# Designing a nanobody against a DUF1841 family protein

The target is a DUF1841 family protein from Thermoanaerobacterales, and the sequence used here may be one domain of it.

Target sequence: MSNKYLRKSLLQVINNQIRNNDPPCTKQTFERLVKTSYPQKRAKEMIAAVLIEEMFYIMKQNKPFDEESFCKKLNDLG

Starting nanobody: QVQLVESGGGLVQPGGSLRLSCAASGSDFVIVTMGWYRQAPGEQRESVASMDFLGKTKYADSVKGRFTISRDNAKNTVALQMNSLKPEDTAVYYCHALTLTYRRAEDYWGQGTQVTVSS

This is the structural model for those sequences.
Amino acid sequence: MSNKYLRKSLLQVINNQIRNNDPPCTKQTFERLVKTSYPQKRAKEMIAAVLIEEMFYIMKQNKPFDEESFCKKLNDLG
Amino acid sequence: QVQLVESGGGLVQPGGSLRLSCAASGSDFVIVTMGWYRQAPGEQRESVASMDFLGKTKYADSVKGRFTISRDNAKNTVALQMNSLKPEDTAVYYCHALTLTYRRAEDYWGQGTQVTVSS
Repeated sequence: MSNKYLRKSLLQVINNQIRNNDPPCTKQTFERLVKTSYPQKRAKEMIAAVLIEEMFYIMKQNKPFDEESFCKKLNDLG
Repeated sequence: QVQLVESGGGLVQPGGSLRLSCAASGSDFVIVTMGWYRQAPGEQRESVASMDFLGKTKYADSVKGRFTISRDNAKNTVALQMNSLKPEDTAVYYCHALTLTYRRAEDYWGQGTQVTVSS
């Protein structure tokens, strides 16, 4: 999968998380980053980097998505 | 939800070739890995070939050099080119995808397609 297609897919997932407020930490983090002067596109890219890290763990450890770990990392952004 | 549709199975003589195709459809997901498993009667389902979200491939030792997994430039479709087929390659081949939707990693399986290699 090329980086262009991966980036598009990740942004769609993140937009879906924000739209559904699920997990709530994604929308909370997005709004916090934008309020502290990050452009919206940059804020989503920062969230995407955390999502990529979680994808590596899912792939390598054959484990389910760990919402608690994801949210903890998002809370550290900014 | 994600749906996987395989095609391309059939009957072939030893030494022959087949190309399997699998299309993933659905909305708002990212593919973590995608690939092919196979299962012969009385055996456990085994991984044959896979490709991860970075494009890195893995192959079972028994198929290296004979099988090639590839991805369509329009993402979400993978193909398995099977060359130099042997009777021991006879199995039901399943497309598999590990996906991440907005809050959940899930495994999806195709319906399976029969590959039979016999003289």

The site is mostly helical. It combines the target's nonpolar Leu51, Met55, Phe56, Ile58, Met59 and Phe65 with a polar patch around Asn16, Gln17, Asn20 and Asp22. Numbering runs sequentially along each chain and follows no antibody scheme.

None of these nanobodies has been made or assayed, so all structures and outcomes are computed. Each variant is built from the best design so far and compared with it.

## Aspartate 28 to leucine

Changing aspartate 28 to leucine in CDR1 is predicted to be damaging. The aspartate rests against the target's Asn16 and hydrogen bonds to it, which a leucine side chain cannot do. This position may prefer a polar residue, but the variant has no reliable modelled pose in which to check. Asp28 stays.

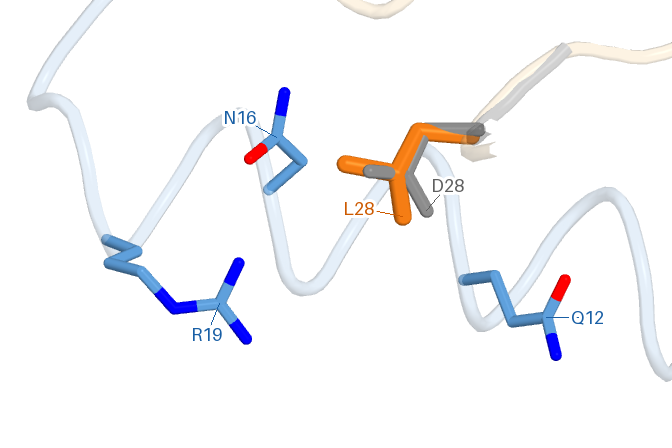
Aspartate 28 to leucine near the target's Gln12, Asn16 and Arg19, with the old side chain gray, the new one orange and target residues blue. Throughout, dashed lines are the polar contacts of just the one model drawn; only those that persist from model to model count as bonds in the text.

## Phenylalanine 53 to isoleucine

In CDR2, phenylalanine 53 to isoleucine is predicted to be damaging. The ring lies across the target's Leu6, Met55, Phe56 and Met59, whereas the isoleucine variant cannot be placed with confidence. A shorter, branched side chain probably covers this broad surface poorly, despite being nonpolar. Phe53 is kept.

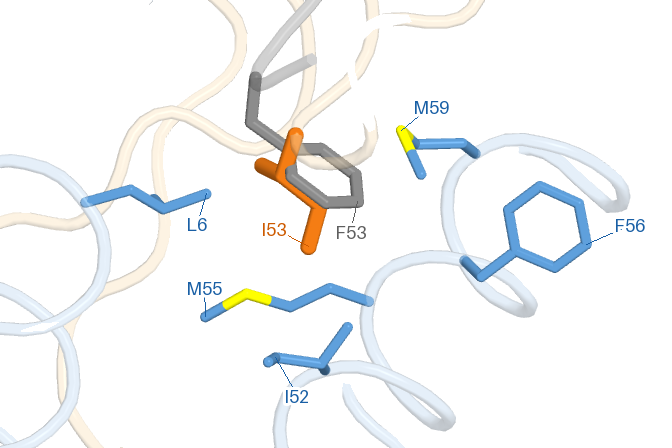
Phenylalanine 53 to isoleucine beside the target's Leu6, Met55, Phe56 and Met59.

## Valine 32 to methionine and tyrosine 102 to threonine

Together, valine 32 to methionine and tyrosine 102 to threonine are predicted to be severely damaging. Val32 in CDR1 touches the target's Met59. Tyr102 in CDR3 lies along the target's Asn16, Gln17 and Asp22, with a backbone hydrogen bond to Gln17. Methionine might crowd the first spot and threonine underfill the second, but no dependable pose emerges and neither edit can be singled out. Both are dropped.

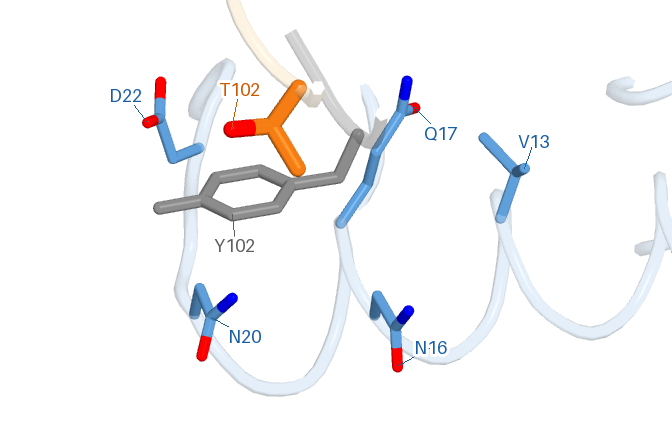
Tyrosine 102 to threonine among the target's Asn16, Gln17, Asn20 and Asp22.

## Tyrosine 102 to glutamine

The edit of tyrosine 102 to glutamine is predicted to be advantageous. Glutamine keeps the backbone hydrogen bond to the target's Gln17 and adds hydrogen bonds to Asn16, Asn20 and Asp22, including the backbone of Asp22. Its flexible amide both donates and accepts, which likely suits this polar patch better than a ring.

Elsewhere, the binder's Val30 gains contact with the target's Leu10, and the binder's Arg103 settles against the target's Pro23 and Glu67. The binder's Asp28 loses its hydrogen bond to Asn16, so that bond appears dispensable. Gln102 is carried forward.

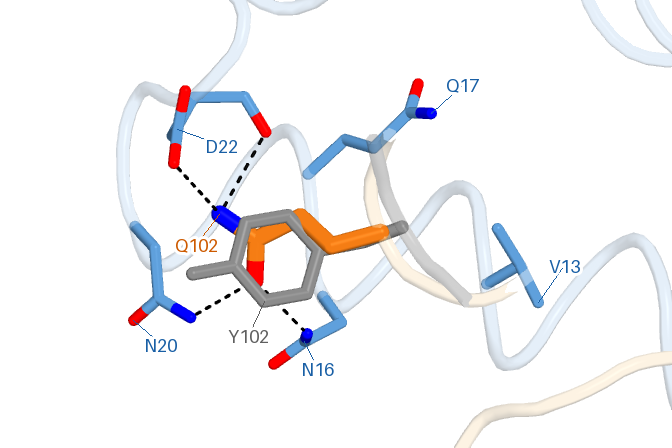
Tyrosine 102 to glutamine among the target's Asn16, Gln17, Asn20 and Asp22.

## Threonine 33 to tryptophan and leucine 54 to lysine

Pairing threonine 33 to tryptophan with leucine 54 to lysine is predicted to be highly damaging. Thr33 in CDR1 sits against the target's Met59, while Leu54 in CDR2 only grazes the target's Met1 in this model. The variant's placement is uncertain. Either the bulky indole or the new charge could be responsible, and neither is retained.

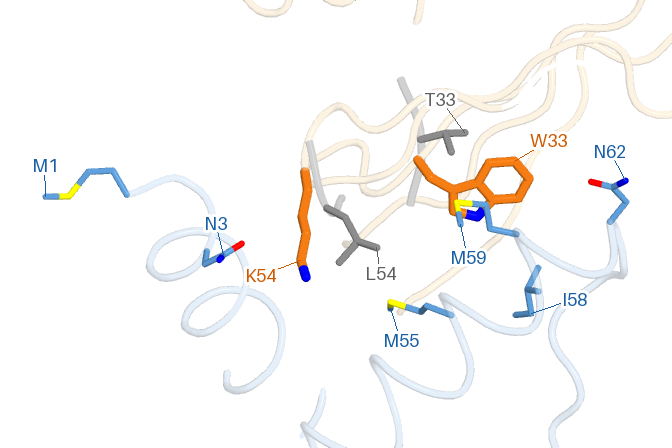
Threonine 33 to tryptophan and leucine 54 to lysine, with the target's Met1, Met55, Ile58 and Met59.

## Threonine 99 to valine and alanine 105 to serine

In CDR3, threonine 99 to valine with alanine 105 to serine is predicted to be strongly advantageous. Position 99 has no persistent target contact before or after. Serine preserves the alanine's contact with the target's Ile58 and adds a hydrogen bond to the backbone of Phe65.

A small hydroxyl is well suited to reaching an exposed backbone group, making that bond a plausible contributor. Valine could also help by shaping the loop, so the gain belongs to the pair. Both edits are carried forward.

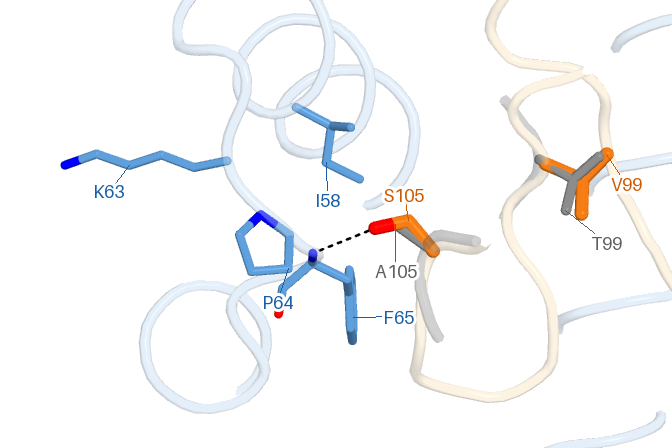
Threonine 99 to valine and alanine 105 to serine, with the target's Ile58, Pro64 and Phe65.

## Phenylalanine 53 to glutamate

Phenylalanine 53 to glutamate is predicted to be very damaging. The ring that covers the target's Leu6, Met55, Phe56 and Met59 gives way to a carboxylate, and the model finds no convincing pose. Burying a charge against these nonpolar residues would probably be costly. Phe53 remains.

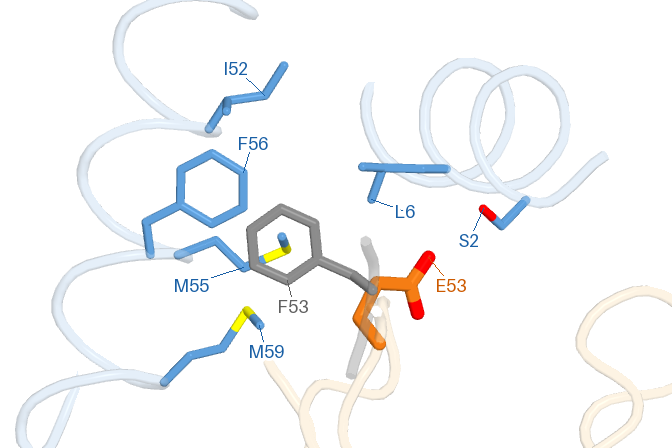
Phenylalanine 53 to glutamate beside the target's Leu6, Met55, Phe56 and Met59.

## Isoleucine 31 to leucine

The CDR1 edit isoleucine 31 to leucine is predicted to be damaging. Both side chains merely brush the target's Met55, so the contacts do not explain the result. The branching of isoleucine may matter to the loop's own shape. Ile31 is kept.

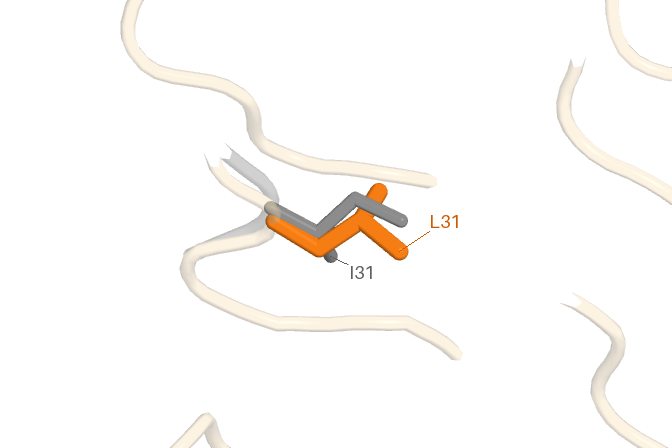
Isoleucine 31 to leucine, with no target residue close enough to be drawn.

## Phenylalanine 53 to methionine

Changing phenylalanine 53 to methionine is predicted to be severely damaging. Methionine still meets the target's Met55, Phe56 and Met59 but misses Leu6. Nearby, the binder's Val32 loses contact with Met55 and its Thr33 with Met59. Taken with the isoleucine and glutamate variants, this suggests that the broad, rigid ring seats the surrounding residues too. Phe53 stays.

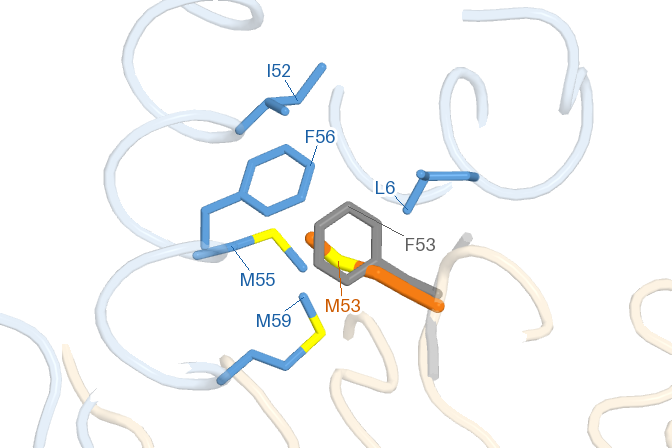
Phenylalanine 53 to methionine beside the target's Leu6, Met55, Phe56 and Met59.

## Valine 30 to isoleucine and glutamine 102 to threonine

The combination of valine 30 to isoleucine and glutamine 102 to threonine is predicted to be damaging. Isoleucine in CDR1 adds the target's Val13 to the existing contacts with Ser9, Leu10 and Met55. Threonine retains hydrogen bonds to the target's Asn16 and Gln17 but is apparently too short to reach Asn20 and Asp22. That loss may outweigh the extra packing, though the edits are not tested separately. Neither is adopted.

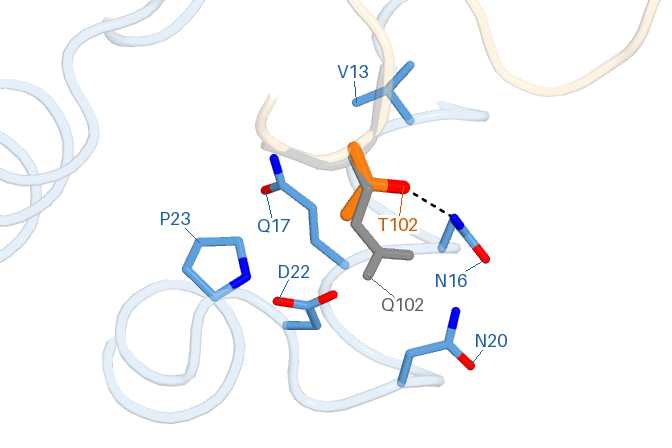
Glutamine 102 to threonine among the target's Asn16, Gln17, Asn20 and Asp22.

## Leucine 98 to glutamate

In CDR3, leucine 98 to glutamate is predicted to be highly damaging. Both residues touch the target's Ile58, but the binder's Thr33 loses its contact with the target's Met59. The likely problem is a charge held against a nonpolar side chain that offers no compensating bond. Leu98 is retained.

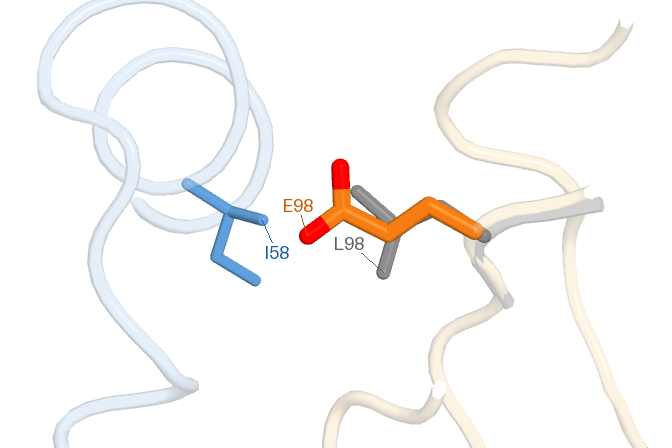
Leucine 98 to glutamate next to the target's Ile58.

## Leucine 54 to asparagine and leucine 98 to phenylalanine

Leucine 54 to asparagine, made with leucine 98 to phenylalanine, is predicted to be very damaging. In the best design so far, Leu54 rests on the target's Phe56 and Leu98 on the target's Ile58. The variant yields no trustworthy pose. Added polarity at 54, added bulk at 98 or both could be the cause. The leucines stay.

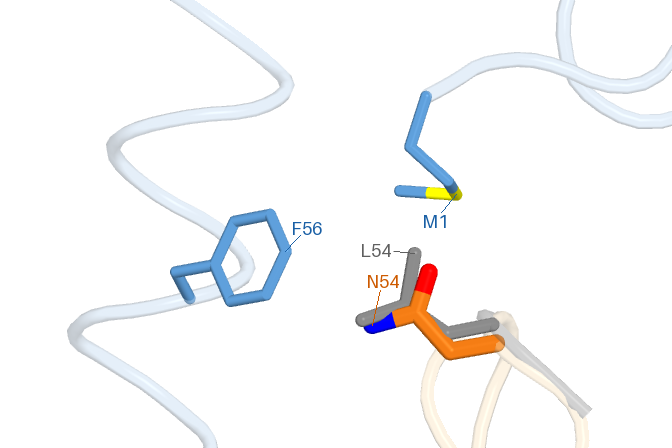
Leucine 54 to asparagine near the target's Met1 and Phe56.

## Serine 105 to methionine

Serine 105 to methionine is predicted to be strongly damaging. Methionine lies against the target's Ile58 and Phe65 but gives up the hydrogen bond to the Phe65 backbone. The binder's Gln102 gains packing with the target's Asn16, while its Val32 loses the target's Met55. Extra nonpolar contact seems a poor exchange for a small, hydrogen-bonding side chain here. Ser105 is kept.

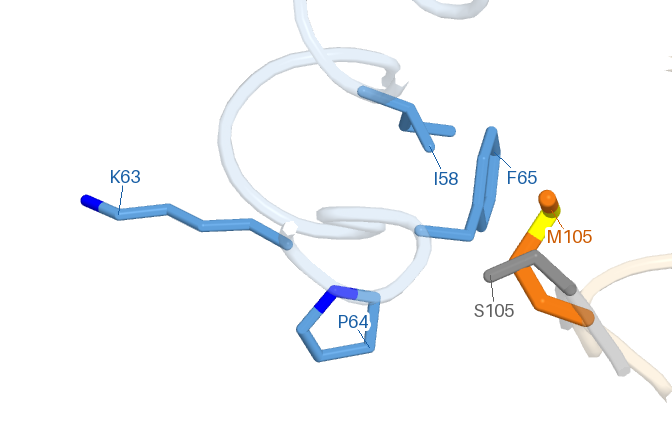
Serine 105 to methionine beside the target's Ile58, Pro64 and Phe65.

## Arginine 103 to leucine

The CDR3 edit arginine 103 to leucine is predicted to be damaging. Leucine keeps the arginine's contacts with the target's Asp22 and Pro23 but loses its salt bridges to Asp22 and Glu67. It may suffer from covering an acidic group without supplying any polar partner. The edit is discarded.

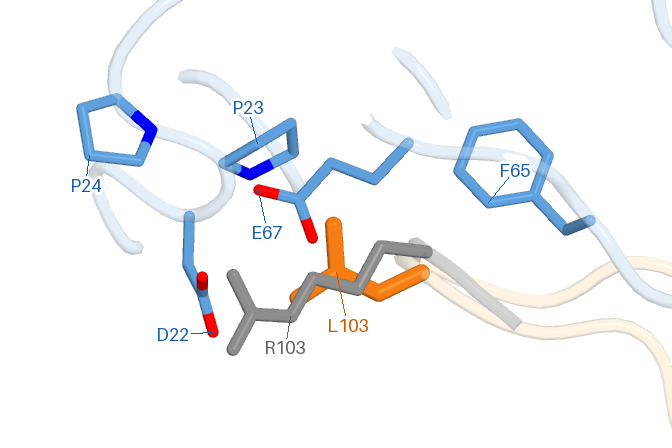
Arginine 103 to leucine near the target's Asp22, Pro23 and Glu67.

## Arginine 103 to serine

Changing arginine 103 to serine is predicted to be advantageous. Serine touches and hydrogen bonds to the target's Asp22. The salt bridges and the Pro23 contact disappear, as does the bond from the binder's Gln102 to the Asp22 backbone.

The lost contacts make the gain hard to explain fully. Since leucine also removes the salt bridges yet fares worse, a polar partner for Asp22 seems to matter more than charge, and serine may provide one without immobilizing a long side chain. Ser103 is carried forward.

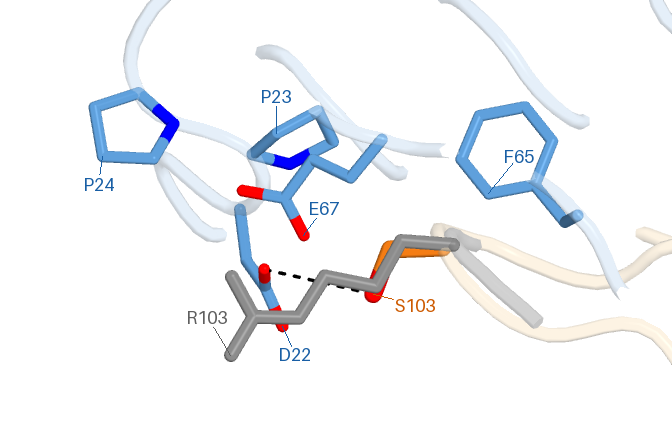
Arginine 103 to serine near the target's Asp22, Pro23 and Glu67.

## Glycine 55 to aspartate

In CDR2, glycine 55 to aspartate is predicted to be tolerated, with essentially no change. Neither residue makes lasting contact with the target, which probably leaves room for the carboxylate. With nothing gained, Gly55 stays.

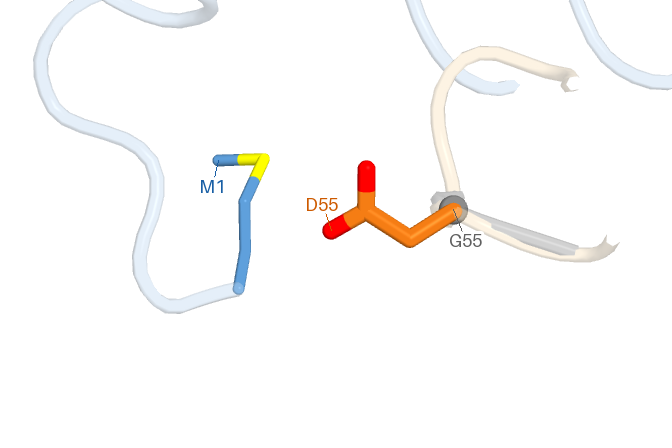
Glycine 55 to aspartate near the target's Met1.

## The best design overall

The best design carries threonine 99 to valine, tyrosine 102 to glutamine, arginine 103 to serine and alanine 105 to serine, all in CDR3. It is predicted to be far better than the start, and its interface is modelled with confidence.

Final nanobody: QVQLVESGGGLVQPGGSLRLSCAASGSDFVIVTMGWYRQAPGEQRESVASMDFLGKTKYADSVKGRFTISRDNAKNTVALQMNSLKPEDTAVYYCHALVLTQSRSEDYWGQGTQVTVSS

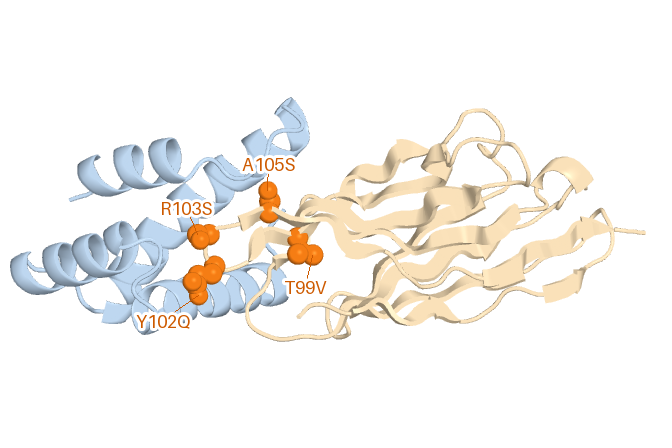
The whole final complex, with the target pale blue, the binder pale orange and side chains that differ from the start as orange spheres.

## What this target wants from a binder

The predictions favor close, largely nonpolar coverage of the target's Met55, Phe56, Ile58 and Met59. The binder's Phe53 is central, supported by Val30, Val32, Thr33, Leu98 and Leu100, the last also reaching the target's Leu51 and Phe65.

Around that core, they favor neutral hydrogen-bonding side chains on the binder. Glutamine at 102 spans the target's Asn16, Asn20 and Asp22, and serine at 103 pairs with Asp22. Serine at 105 reaches the target's Phe65 backbone and is best kept with Val99, since their benefit is seen only together.

The predictions argue against replacing the binder's Phe53, placing a negative charge at 53 or 98, using methionine at 105, or putting leucine at 28, 31 or 103. At this site they reward side chains of matching size and polarity more than added contacts or salt bridges.